The target, the ribonuclease VapC: MILVDTSIWIDHLRRGDRQLATLLEAGEVVCHPFVIGELACGRLARRRVILELLHALPRTGQAEHDEILMFIEERRLDGGGIGLIDAHILWAAVTQSHELWTRDARLRRIASRLGVAFGKG

The starting nanobody: QVQLQESGGGLVQPGGSLRLSCAASGFTLSDYSMSWVRQAPGEGREWVSTIMRTRGTTYYADSVKGRFTIARDNVKNTLYLLMDSLKSDDTAVYYCARLDWQQMTFDYWGQGTQVTVSS

Structure prediction before any mutation:
């Protein structure tokens, strides 16, 4: 499935993204719990409705803390300019066979190295 | 013109079964993702299940997984929620709602049907 990161969701919520809407209608989108958490920390117009819709999507599994520390070391994610939430998102994409869609250049570069990047670019 | 009308609620004992119906008019049901959402007295709305527009992929809240089945009949333009092994926690008003993923909203709701599970 397509794991959509926070950057793509923000763009969709602000100005719409037809590709994302098409994937949502096809049932091909999965959501990471931490992406929902990041969106919930932001300023959401229509907050209640948006959170309800996000909760109506399939969710990825979530790594335990020690699992994510092992994943960071094993896949050499340290020093790549990504944060802990990004590592969790990458873990879900790799371990659960999802493609990661992001506009963050650093995260997309690492997703490409791990073979999980969505789309052409 | 778009209308959603739920029916099939009622009083049932724990362990019982019900089938809820949501008759759609003014649009083709299979052209949209559709959800069941419930609201218990004094509680917020709780998502129950979704059937996606394309291919009819289905998703369930953990609280109902394995007990509830969402289905649609495109000939009758009707959405169903088949509820088995009902528990007192399932007592709520059940709504069907239409999703618009481009606008990120539930753009139409039915009036709801009451399900009461009591011993």

The site was mostly helical. On the target, Trp9, His12, Leu13, Ile50 and Leu53 formed a largely hydrophobic patch, with Arg46, Val49 and Glu52 nearby, and the surface continued across Leu24 and Leu57 to the Glu25–Glu28 stretch and Pro58. The nanobody began with CDR3 on the patch and CDR2 against target Glu25, Ala26, Gly27 and Pro58. Numbering runs sequentially along each chain rather than by an antibody scheme. All structures and binding effects here were computed, and none was measured.

Round 1 made the substitution p.Thr105Val in CDR3, where the threonine only grazed target Arg46, Val49 and Leu53. The predicted outcome for binding was essentially no change, and the starting design remained the running best. Valine brushed the same residues, suggesting that the hydroxyl had contributed little.

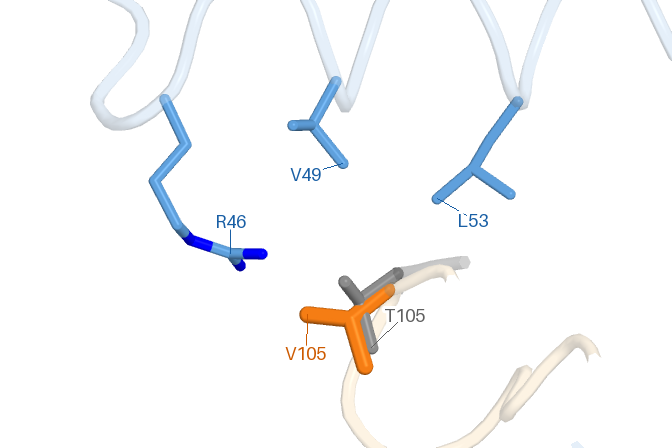
Substitution p.Thr105Val, with the old side chain gray, the new one orange, and target Arg46, Val49 and Leu53 blue. Only one of the repeated predictions is pictured each time, with dashes for its possible hydrogen bonds; the text follows the consensus of the predictions, so the two can differ.

Round 2 tried p.Ser33Arg in CDR1, where the serine lay just within reach of target Glu25. The variant behaved in the model as a severely compromised binder. It could not be placed reliably, so the idea that arginine was too bulky here remained a guess.

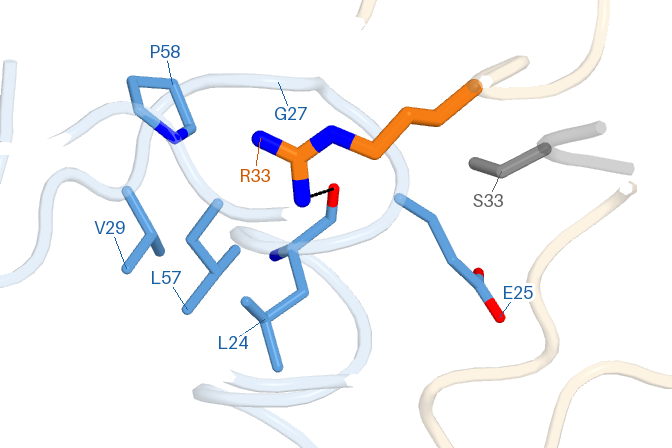
Substitution p.Ser33Arg with target Leu24, Glu25, Gly27 and Leu57.

Round 3 tested p.Ser33Arg/p.Leu99Met, changing that serine and a CDR3 leucine that rested on target Leu53. Modeling suggested a large loss of affinity, again without a trustworthy complex. Arg33 alone had done similar damage, so the methionine could not be judged.

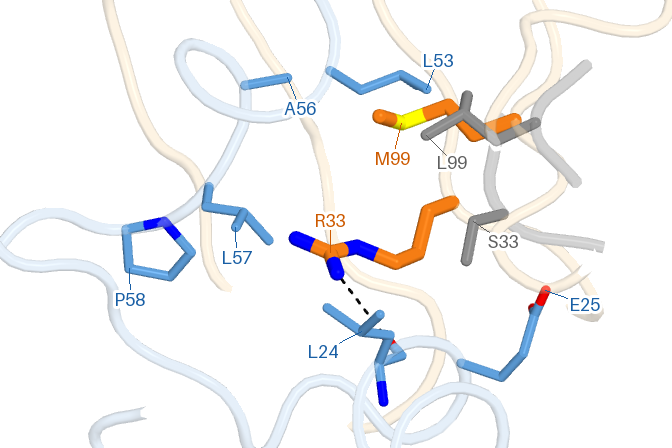
Substitutions p.Ser33Arg/p.Leu99Met with target Glu25, Leu53 and Leu57.

Round 4 introduced p.Met104Phe in CDR3. The methionine nestled among target Trp9, His12, Leu13, Ile50 and Leu53, its backbone hydrogen-bonded to target Arg46. The variant was predicted to bind less tightly than the running best. Phenylalanine kept all of this and also reached target Leu24 and Leu54, so lost contacts were not the explanation. Perhaps a rigid ring fitted the hollow less comfortably than a flexible chain.

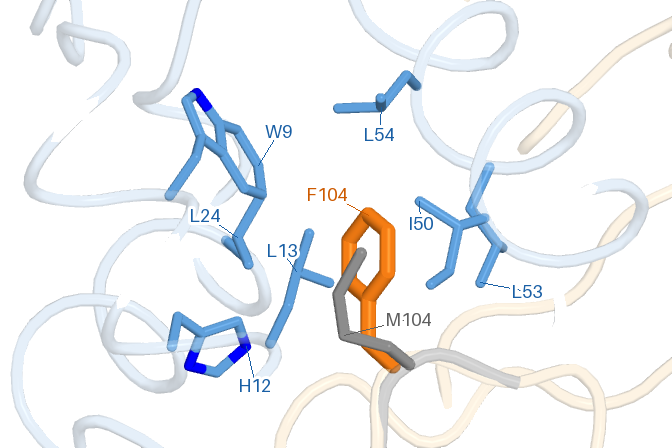
Substitution p.Met104Phe with target Trp9, His12, Leu13, Ile50 and Leu53.

Round 5 made p.Thr105Glu, at the threonine that skimmed target Arg46, Val49 and Leu53. The computed outcome was about the same binding, and the substitution was not kept. Glutamate lightly touched target Arg46 and Leu53 without forming a salt bridge, consistent with a tolerant position at the rim.

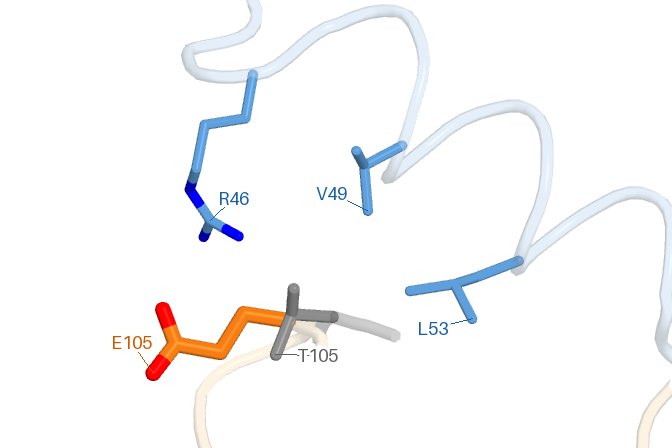
Substitution p.Thr105Glu with target Arg46, Val49 and Leu53.

Round 6 combined p.Leu99Tyr/p.Met104Leu, replacing the leucine on target Leu53 and the methionine in the hydrophobic patch. The variant was modeled as a far poorer binder, and no dependable complex emerged. Tyrosine's bulk or leucine's branching may have spoiled the fit, but the two could not be separated.

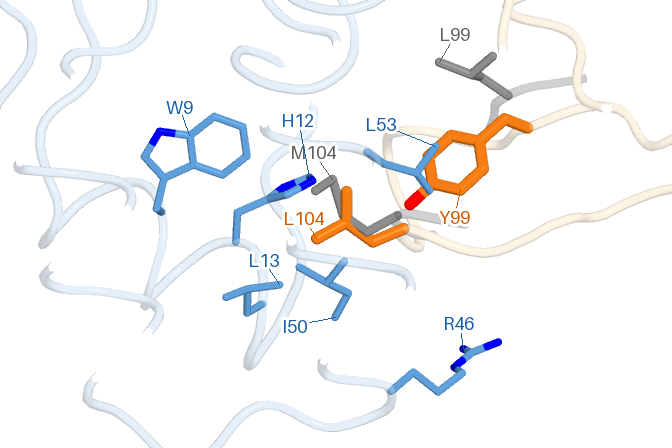
Substitutions p.Leu99Tyr/p.Met104Leu with target Trp9, His12, Leu13 and Leu53.

Round 7 tried p.Phe106Tyr, at a CDR3 ring lying against target Glu52 and Leu53. Modeling suggested that the binder gained affinity, and this became the running best. Tyrosine lay against target Val49 and Leu53, while the backbone of binder Trp47, in the framework, gained a hydrogen bond to target Glu52. A more polar ring may have suited this border between hydrophobic and charged surface.

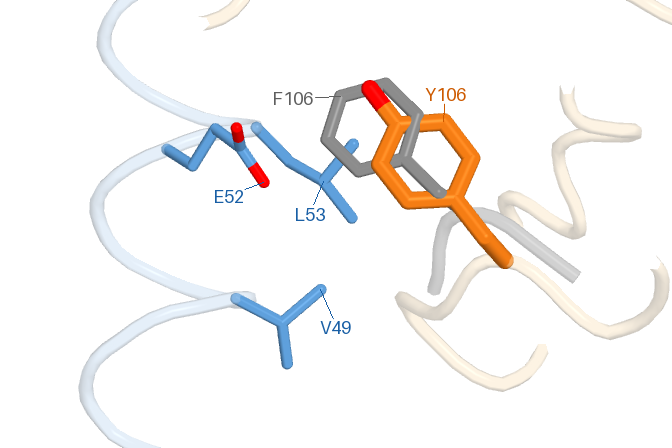
Substitution p.Phe106Tyr with target Val49, Glu52 and Leu53.

Round 8 added p.Trp101Tyr to the Tyr106 design. This CDR3 tryptophan spanned target Ala21, Leu24, Glu25, Leu53 and Leu57, its backbone bonded to target His12. The variant was expected to bind less tightly than the running best. Tyrosine kept the backbone bond but covered only target Leu24 and Glu25, and binder Arg53 and Thr54 each lost a hydrogen bond to that glutamate's backbone. New salt bridges, from binder Arg45 and Asp62 to target Glu52 and Arg59 respectively, apparently did not compensate in this setting.

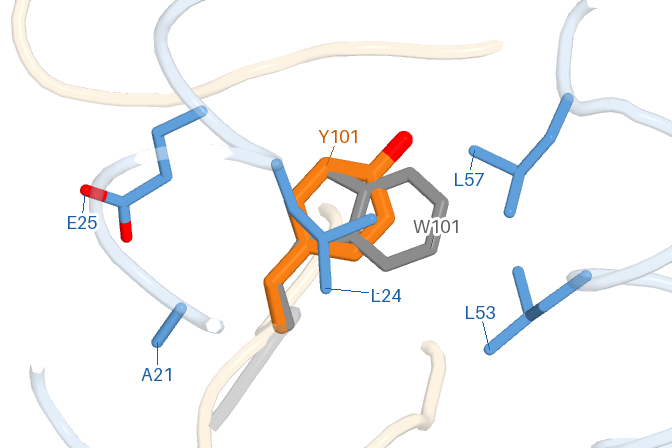
Substitution p.Trp101Tyr with target Ala21, Leu24, Glu25, Leu53 and Leu57.

Round 9 made p.Arg53His/p.Tyr59Met in CDR2. The arginine held target Glu25 through packing, a salt bridge and a bond between backbones; the tyrosine bonded to the backbone of target Gly27 and leaned on target Pro58. The predicted outcome was a decline in binding. His53 still touched target Glu25 and bonded to its backbone, while Met59 lay along target Ala56, Leu57 and Pro58. Losing the salt bridge or the tyrosine's hydrogen bond without a replacement could have been responsible.

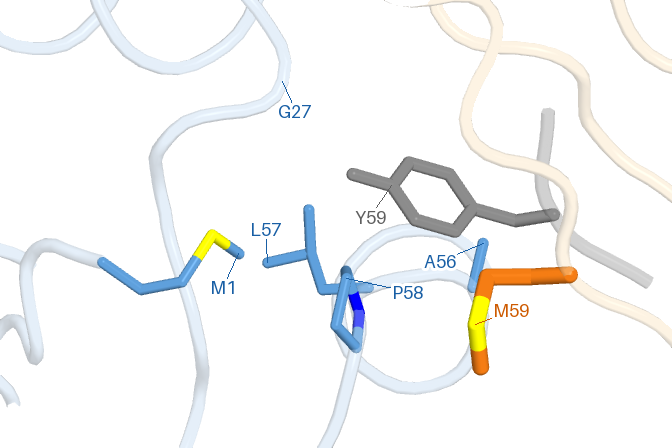
Substitution p.Tyr59Met with target Gly27, Ala56, Leu57 and Pro58.

Round 10 tested p.Ser33Ala/p.Tyr59His, changing the serine near target Glu25 and the tyrosine on target Gly27 and Pro58. The variant behaved in the model as a much weaker binder. Ala33 made no stable contact, and His59 touched target Ala56 and Pro58 without a hydrogen bond. Binder Trp47 lost its bond to target Glu52, and the side chains of binder Arg53 and Thr54 lost their polar links to target Glu25. This wider loosening probably mattered, though neither substitution could be singled out.

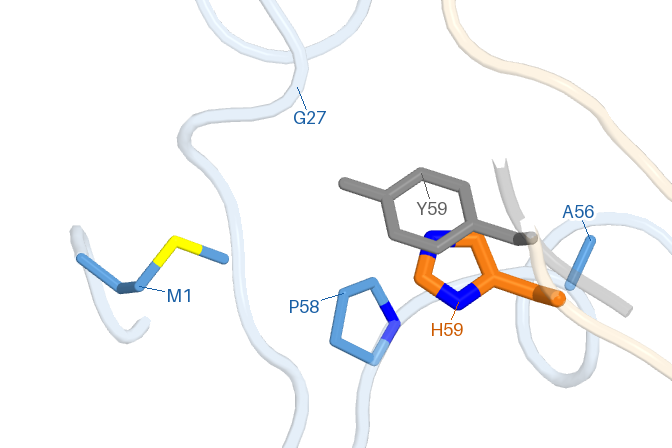
Substitution p.Tyr59His with target Gly27, Ala56 and Pro58.

Round 11 introduced p.Thr54Val in CDR2. The threonine touched target Ala26 and bonded to the backbone of target Glu25 through both its own backbone and its hydroxyl. Modeling suggested that affinity was roughly retained, and the running best stood. Valine kept the backbone bond and packed against both residues, perhaps offsetting the missing hydroxyl and a backbone bond lost by binder Arg53.

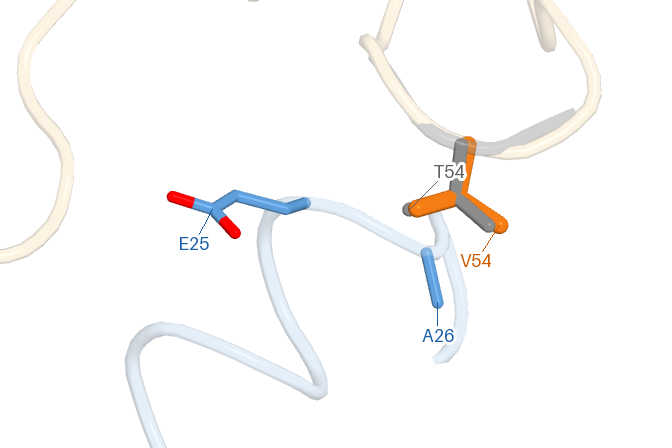
Substitution p.Thr54Val with target Glu25 and Ala26.

Round 12 tried p.Trp101Phe, at the tryptophan covering target Ala21, Leu24, Glu25, Leu53 and Leu57. The variant was predicted to bind far less tightly than the running best. Phenylalanine kept the backbone bond to target His12 but covered only target Leu24 and Glu25. Binder Thr54 lost its hydroxyl bond, although binder Met52 settled onto target Gly27. A smaller ring with no polar group seemed a poor match here.

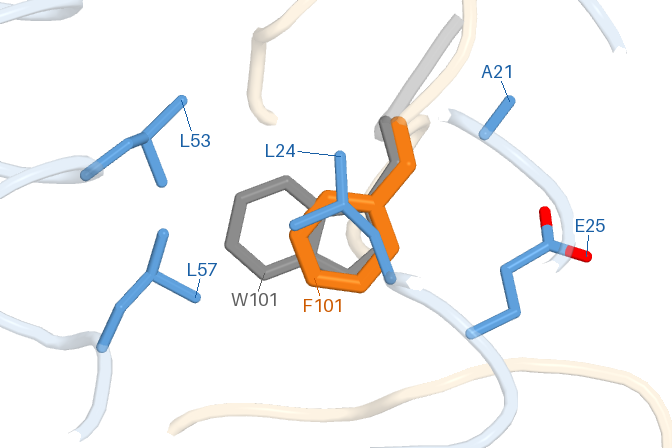
Substitution p.Trp101Phe with target Ala21, Leu24, Glu25, Leu53 and Leu57.

Round 13 made p.Met52Phe/p.Tyr59His in CDR2. The methionine only brushed target Leu24, Glu25, Gly27 and Leu57, while the tyrosine engaged target Gly27 and Pro58. The computed outcome was improved binding, and both substitutions joined Tyr106 in the running best. Phe52 sat on target Gly27 and Leu57, and His59 lay along target Ala56 to Pro58, bonding to the backbone of target Leu57. Binder Trp47 let go of target Glu52, and binder Thr54 lost its hydroxyl bond. Glycine leaves room for a flat ring, and Phe52 may have helped seat the histidine there, but it was never tested alone.

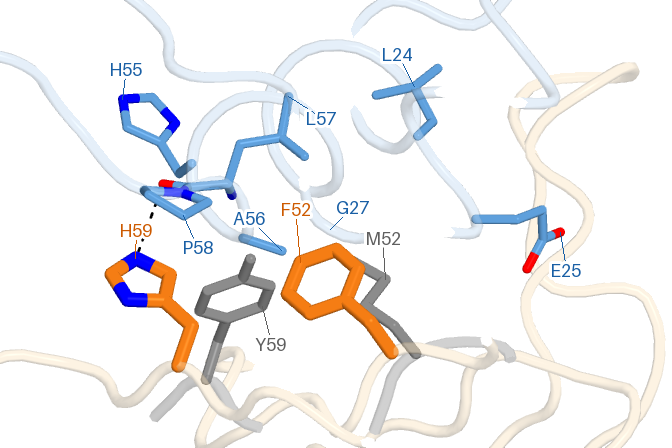
Substitutions p.Met52Phe/p.Tyr59His with target Gly27, Ala56, Leu57 and Pro58.

Round 14 tested p.Arg53Pro, where the arginine lay against target Glu25 with their backbones hydrogen-bonded. The variant was modeled as a compromised binder. Proline kept the packing, but it and binder Thr54 both lost their backbone bonds to that glutamate. Binder Trp101 regained target Leu53, while binder Arg45 approached the like charge of target Arg48. Proline lacks an amide hydrogen and restricts the chain, which likely disturbed the backbone pairing.

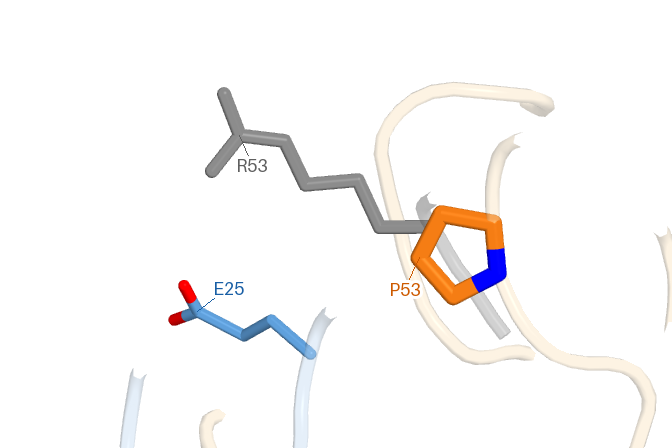
Substitution p.Arg53Pro with target Glu25.

Round 15 combined p.Phe52Ile/p.Arg53Ala, replacing the ring on target Gly27 and Leu57 and the arginine on target Glu25. Modeling suggested a steep loss of affinity. Ile52 hardly reached the surface, Ala53 touched the glutamate without the backbone bond, and binder His59 lost its bond to target Leu57. New contacts from binder Ser33, Arg45 and Trp47 seemingly could not make up for the pair's loosening of CDR2.

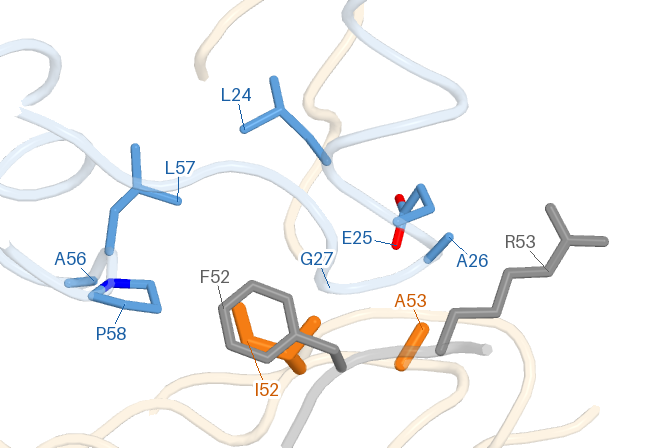
Substitutions p.Phe52Ile/p.Arg53Ala with target Glu25, Gly27 and Leu57.

Round 16 applied p.Trp101Tyr to the design carrying Phe52 and His59. Here the tryptophan covered target Leu24, Glu25 and Leu57, its backbone bonded to target His12. The variant was predicted to bind more tightly than the running best, and replaced it. Tyrosine preserved all those contacts, and binder Thr54 recovered its hydroxyl bond to target Glu25, though binder Leu99 came off target Leu53. Unlike in round 8, the smaller ring gave up no packing partners of its own, possibly because the altered CDR2 had changed how the nanobody sat.

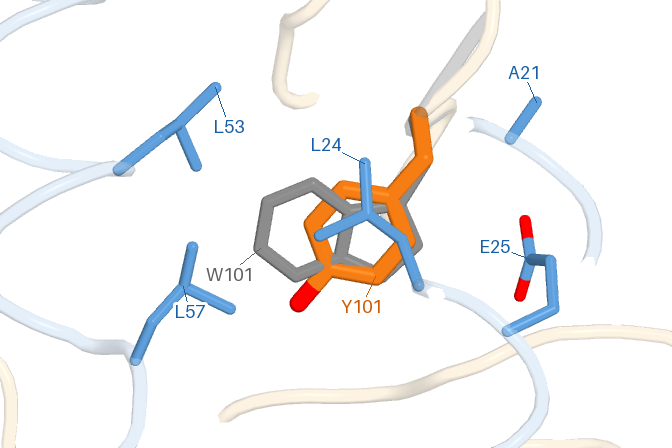
Substitution p.Trp101Tyr with target Ala21, Leu24, Glu25, Leu53 and Leu57.

The best design overall carried p.Met52Phe/p.Tyr59His/p.Trp101Tyr/p.Phe106Tyr and was predicted to bind far better than the start. Its confidently modeled interface also included a hydrogen bond from binder Ser33 to target Glu25, and salt bridges from binder Arg45 and Arg55 to target Glu52 and Glu28, respectively.

Its sequence: QVQLQESGGGLVQPGGSLRLSCAASGFTLSDYSMSWVRQAPGEGREWVSTIFRTRGTTHYADSVKGRFTIARDNVKNTLYLLMDSLKSDDTAVYYCARLDYQQMTYDYWGQGTQVTVSS

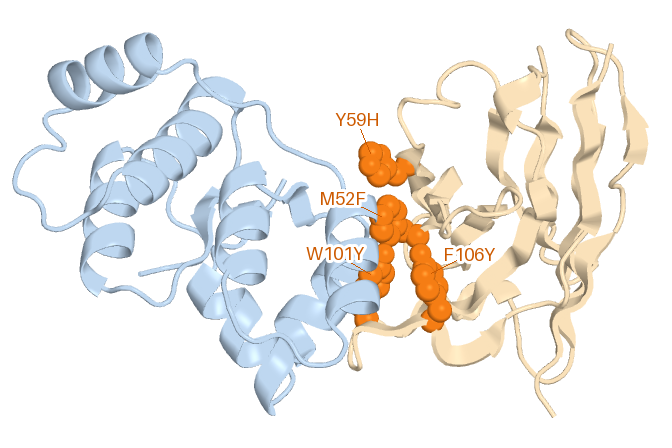
The final complex, with the target pale blue, the binder pale orange and the side chains that differ from the start as orange spheres.

In CDR3, the predictions favored a flexible methionine at 104 among target Trp9, His12, Leu13 and Leu53, and tyrosine at 106 on target Leu53. Binder position 101 did best with an aromatic ring bearing a polar group: tryptophan with the original CDR2, tyrosine once Phe52 and His59 were present. In CDR2, they favored that pair together around target Gly27, Leu57 and Pro58, with binder Arg53 and residue 54 gripping the backbone of target Glu25. Binder position 54 tolerated valine, and 105 took valine or glutamate. The predictions argued against arginine at binder position 33, proline at 53, phenylalanine at 101 or 104, and combinations that loosened CDR2's hold on target Glu25 and its neighbors.